# Tuning a nanobody against a DUF551 protein

The target is a DUF551 domain-containing protein from Enterobacterales.

Target sequence: MEWIKFAGGIDEGTYIVCTENKIVTEMKYISNKYAKTNRGRAPRWEWHGRVSPWKVTHFMEMPSPPSD

Starting nanobody, numbered sequentially: QVQLVESGGGLAKPGGSLRLSCVATGTIDRIAVMGWYRQAPGKDRELVAEIFDDGITNYADSVKGRFTISRDDAKNAVYLQMSDLKSEDTAVYYCNIITLRRRGFIHESYEYWGQGTRVTVSS

The two are predicted to dock like this:
């Protein structure tokens, strides 16, 4: 597995992330495309239901479940 | 095991001030976020304020400019300075923390809640 530098432009989903303060954890990358404002629709990282205050610097894709 | 001890609640007059304290005890590796939630009778619990381990804060719009959150990592404590209190601030206030424990490659998260401290602002 390899760290990918985060620069936006990824699909919504759950990822393993590394933050600028070196927390390695699961976060969701989401947007609310039905929000009434551009701010509410902007993509964001969420951690335990919070908009992440830590800058996400890198991410990894979650592995898929085994086929067998 | 982590225990949270809240204090500082009580009665206040409108325009008054209170300072809430919460101290975490037990085996604690790293506290990523500390915060305060509140629940008024008949309402849902809501975030009041939170502070992360890098000093970043987040406040509910209803308390911005009136409440200040701070943390003391040496004591594993979080404080909420409440000023210009209003009757709508009447609620039970709950301390909340999320801790991190390194397990190999990943940091695991654990969430803890206090039992609550009551704040009553008499109008």

All structures and binding changes described here were predicted by computer, and none was measured.

## 1. V33I/D54V

V33I/D54V was predicted to be highly advantageous and became the baseline. In CDR1, Val33 had rested against the target's Trp47, and the larger Ile also reached Arg50. In CDR2, Asp54 had grazed the target's Trp54, while Val lightly met both Pro53 and Trp54. Greater hydrophobicity plausibly suited these ring surfaces, though neither mutation was tested alone.

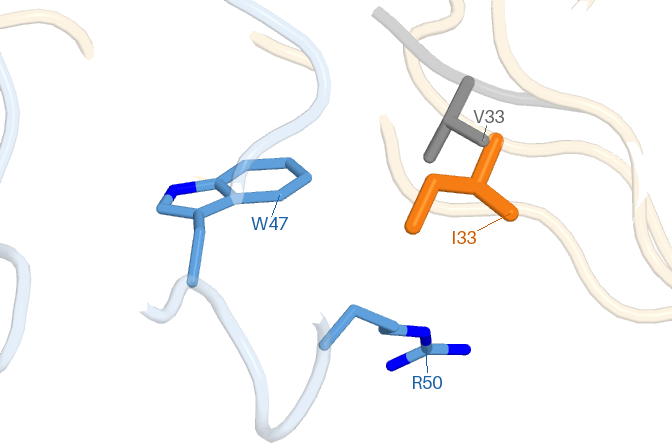
V33I beside target Trp47 and Arg50, with the old side chain gray, the new one orange and target residues blue. Only one of the repeated predictions is pictured each time, with dashes for its possible hydrogen bonds; the text follows the consensus of the predictions, so the two can differ.

## 2. R30S/A32G/I33L/I106V

R30S/A32G/I33L/I106V left computed binding about level, and the baseline stayed. The shortened side chains all gave up contact: Ser30 let go of the target's Ile23, Gly32 only brushed Trp47 and Trp54, and Val106 in CDR3 hardly reached Val24. The binder's Leu33 kept the same partners as Ile. A flat result like this could have hidden opposing effects.

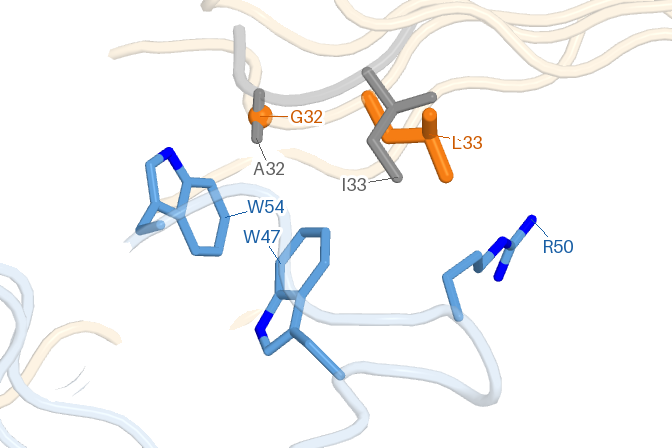
I33L and A32G near target Trp47, Arg50 and Trp54.

## 3. I33L

I33L alone scored above the baseline and replaced it. Like Ile, Leu lay against the target's Trp47 and Arg50, but its neighbors adjusted: the binder's Phe52 gained contact with Trp47, while its Leu100 lost Trp47 and Trp54. Branching farther from the backbone may have given a better fit. The result also suggested that the other mutations in variant 2 together carried a cost.

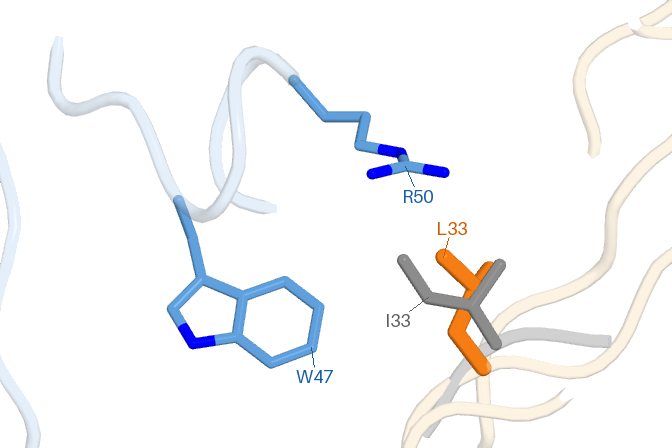
I33L with target Trp47 and Arg50.

## 4. L33M/I98F/I106L/H107Y

Computed binding went down sharply with L33M/I98F/I106L/H107Y, which was discarded. Met33 only skimmed the target's Trp47 and Arg50. In CDR3, Phe98 extended beyond the target's Trp47 to His48 and Arg50, but Leu106 lost Thr25. The binder's Tyr107 kept the main-chain hydrogen bond with the target's Val24, yet lacked the bond that the His side chain had made to that residue's backbone. Any of these changes could have contributed.

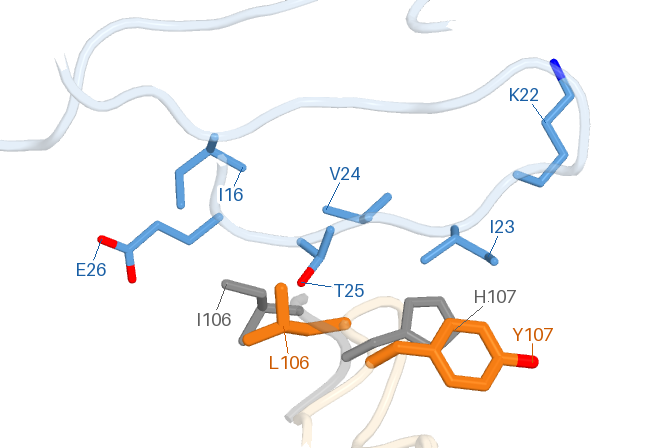
H107Y and I106L beside target Ile23, Val24 and Thr25.

## 5. V54L

V54L was expected to reduce affinity and was not kept. The binder's Val54 had sat against the target's Pro53, whereas Leu lay against Trp54 instead. New hydrogen bonds from the binder's Arg30 and Asp53 to the target's Asn21 did not compensate. The compact Val may simply have fitted the proline ring better.

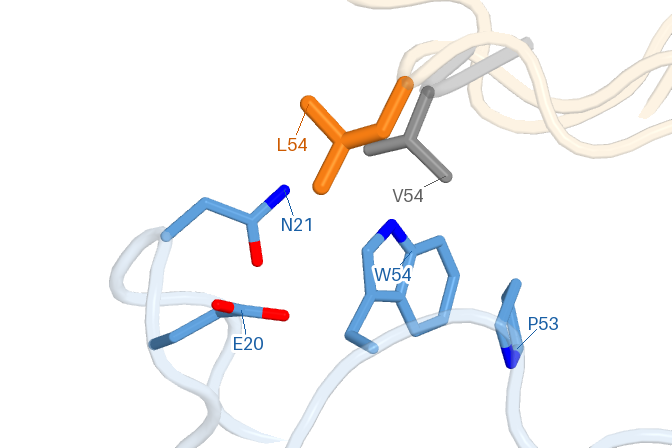
V54L among target Asn21, Pro53 and Trp54.

## 6. E50G/L100I

E50G/L100I scored far below the baseline and was dropped. Replacing Glu50 in CDR2 removed its salt bridge with the target's Arg50, while CDR3 residue 100 shifted from the target's Ile23 to Trp47. The binder's Asp53 also lost its hydrogen bond to the target's Trp54. Leaving the arginine without its opposite charge was a likely cause, although the pair was never separated.

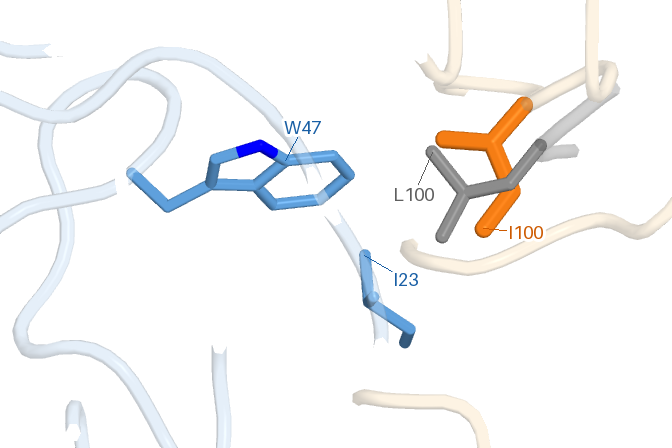
L100I with target Ile23 and Trp47.

## 7. I98M

I98M was predicted to be tolerated, with no clear gain, so Ile stayed. Met retained the contact with the target's Trp47 and added His48, while the binder's Phe105 came off the target's Val24. This position apparently accepted either a branched or a flexible hydrophobic side chain.

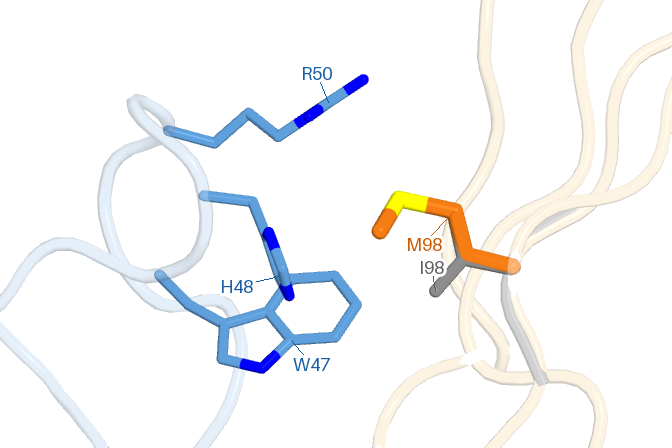
I98M near target Trp47, His48 and Arg50.

## 8. H107F

With H107F, computed binding went down, and the baseline was retained. Phe preserved the contact with the target's Ile23 and the main-chain pairing with Val24. However, it lost the packing against Val24, and its nonpolar ring could not hydrogen-bond to that residue's backbone as His had. Histidine probably helped by satisfying a polar group on this target strand.

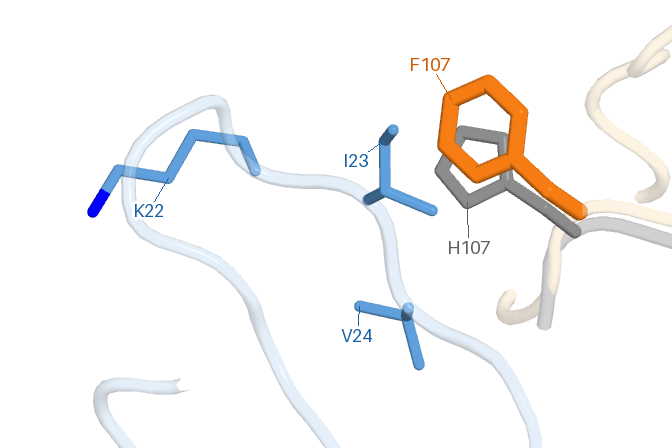
H107F alongside target Lys22, Ile23 and Val24.

## 9. R30S/S109D

R30S/S109D was predicted to be damaging and was set aside. Ser30 again lacked the contact that Arg had made with the target's Ile23. In CDR3, Asp109 touched and hydrogen-bonded to the target's His48, just as Ser had. Placing a charge at the interface may have been costly, but the contacts did not settle which mutation was responsible.

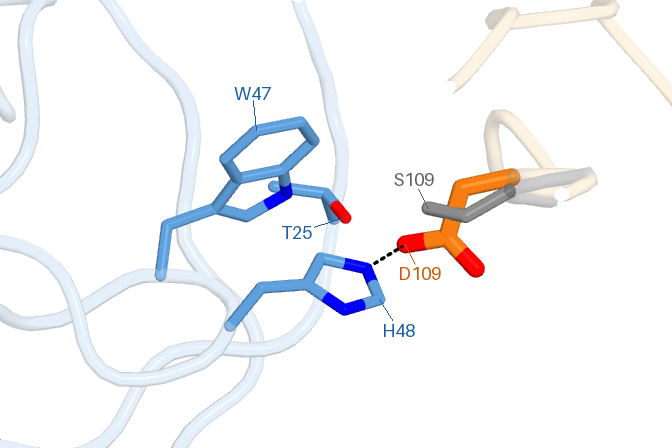
S109D near target Thr25, Trp47 and His48.

## 10. I56V/R101K/R102W/E108L

I56V/R101K/R102W/E108L was expected to enhance affinity and became the new baseline. Val56 in CDR2 stayed against the target's Pro53, and CDR3 positions 101 and 108 had no lasting partner before or after. Arg102 had also been unengaged, but Trp settled onto the target's Val24. Meanwhile, the binder's Phe105 left the target's Trp3, Val24 and Met60, and its Phe52 gained Trp54. Covering Val24 with a large aromatic ring may have helped, but credit belonged to the whole set.

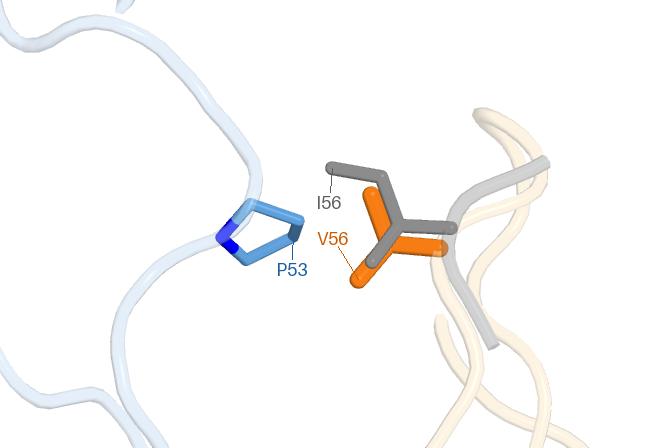
I56V next to target Pro53.

## 11. I98D/L100E

I98D/L100E was predicted to be severely damaging and was rejected. The binder's Ile98 and Leu100 had covered the target's Trp47 and Ile23, respectively. With both made acidic, no reliable bound arrangement emerged, so new contacts could not be assigned. Burying carboxylates against nonpolar surfaces strips away their water with little in return, which could explain the result.

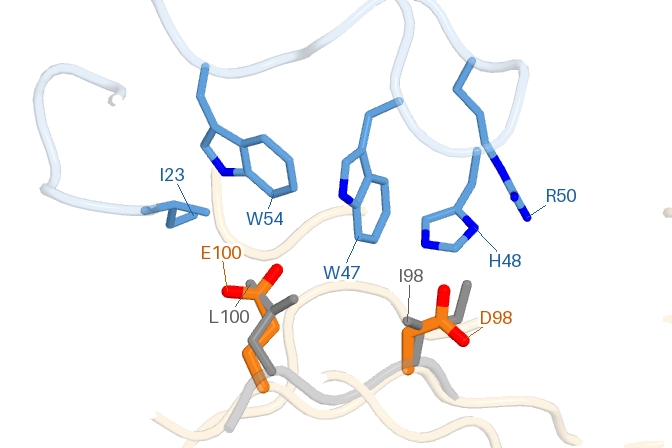
I98D/L100E laid onto the earlier design's pose, near target Ile23 and Trp47.

## 12. R30A

R30A scored about the same as the baseline and was not adopted. Ala lost the contact that Arg had made with the target's Ile23, suggesting that it contributed little. In hindsight, this pointed toward S109D in variant 9, though indirectly.

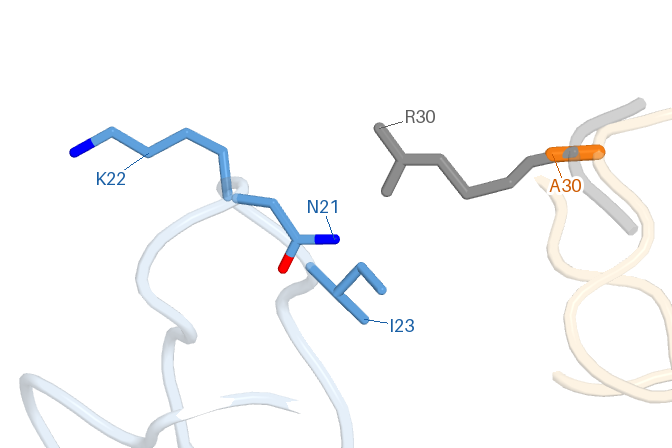
R30A near target Asn21, Lys22 and Ile23.

## 13. I106W

I106W was expected to reduce affinity greatly, and Ile was kept. Ile had nestled against the target's Val24 and Thr25, whereas Trp abandoned both for Ile16. The indole was probably too bulky for the original site, so a hydrophobic side chain alone was not enough here.

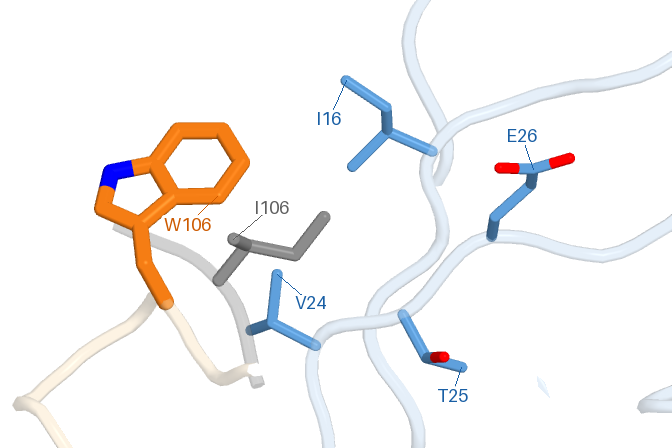
I106W with target Ile16, Val24 and Thr25.

## 14. R30Y

Computed binding hardly moved with R30Y, leaving the baseline in place. Tyr made only glancing contact with the target's Asn21 and Ile23, where Arg had leaned on Ile23. With both a small and an aromatic replacement tolerated, binder position 30 appeared peripheral.

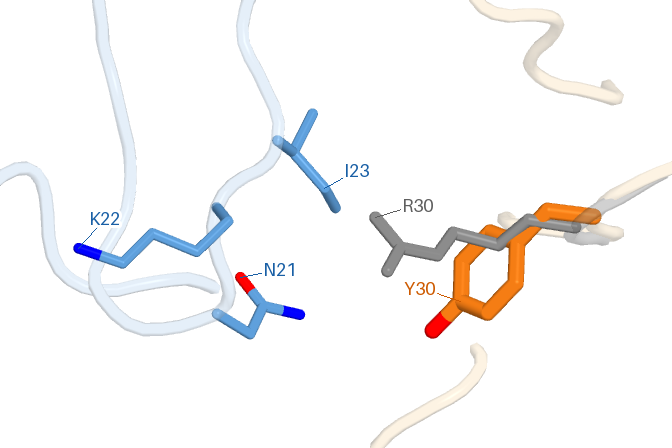
R30Y beside target Asn21, Lys22 and Ile23.

## 15. L33Y

L33Y scored below the baseline and was not carried forward. Tyr kept Leu's contacts with the target's Trp47 and Arg50 and even added a hydrogen bond to Arg50. However, the binder's Glu50 lost its packing against that arginine. The larger ring may have disturbed a well-fitted cluster by more than the new bond could repay.

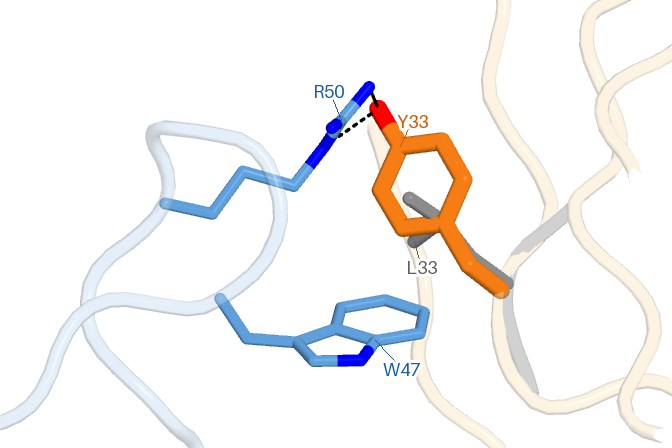
L33Y against target Trp47 and Arg50.

## 16. L33Q/H107W

L33Q/H107W sent computed binding steeply down and was discarded. Polar Gln33 scarcely reached the target's Trp47 and Arg50. Trp107 lay against the target's Ile23 and Val24 and kept the main-chain pairing, but lacked the side-chain hydrogen bond that His had made. The binder's Phe52 and Trp102 also lost the target's Trp54 and Val24, respectively. Both mutations were plausible contributors.

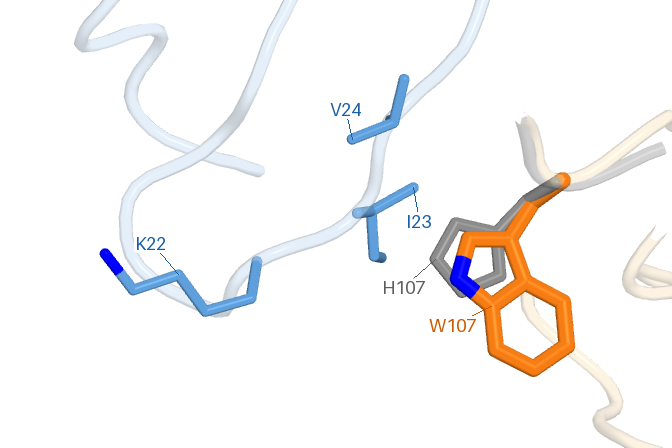
H107W beside target Lys22, Ile23 and Val24.

## What the predictions favor

Variant 10 was the best design overall, combining V33L/D54V/I56V/R101K/R102W/E108L relative to the start. Its interface was modelled with confidence, and its predicted binding was far stronger than that of the starting nanobody.

Final sequence: QVQLVESGGGLAKPGGSLRLSCVATGTIDRIALMGWYRQAPGKDRELVAEIFDVGVTNYADSVKGRFTISRDDAKNAVYLQMSDLKSEDTAVYYCNIITLKWRGFIHLSYEYWGQGTRVTVSS

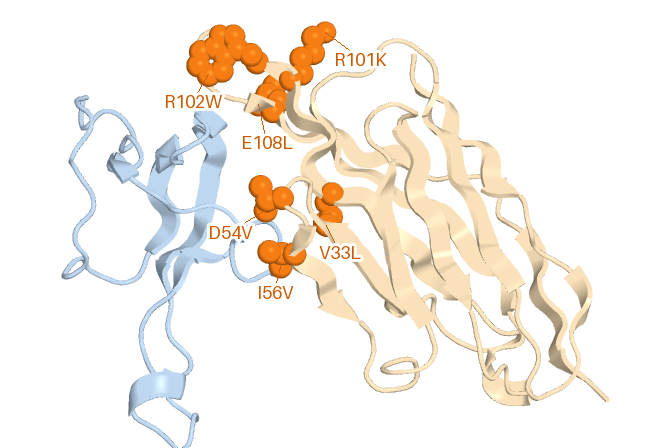
The final complex, with the target pale blue, the binder pale orange and side chains that differ from the start as orange spheres.

On the target's loops, the predictions favored close hydrophobic cover of Trp47, Pro53 and Trp54. Binder position 33 did best with Leu, position 54 preferred Val to Leu, and position 98 accepted Ile or Met. The binder's Ala32, Phe52 and Val56 completed that surface. Around it, the binder's Glu50 and Tyr37 engaged the target's Arg50, while its Asp53 and Ser109 hydrogen-bonded to the target's Trp54 and His48, respectively.

Along the target strand from Ile23 to Thr25, the predictions favored Ile at binder position 106 and His at 107, which bonded to the Val24 backbone through both its main chain and side chain. The binder's Leu100 and Trp102 added nonpolar cover, while position 30 was permissive.

The predictions argued against Tyr at binder position 33, Trp at 106 and other aromatic rings in place of His107. On the weaker evidence of combined mutations, they also disfavored removing the binder's Glu50 or placing acidic side chains at 98, 100 and perhaps 109.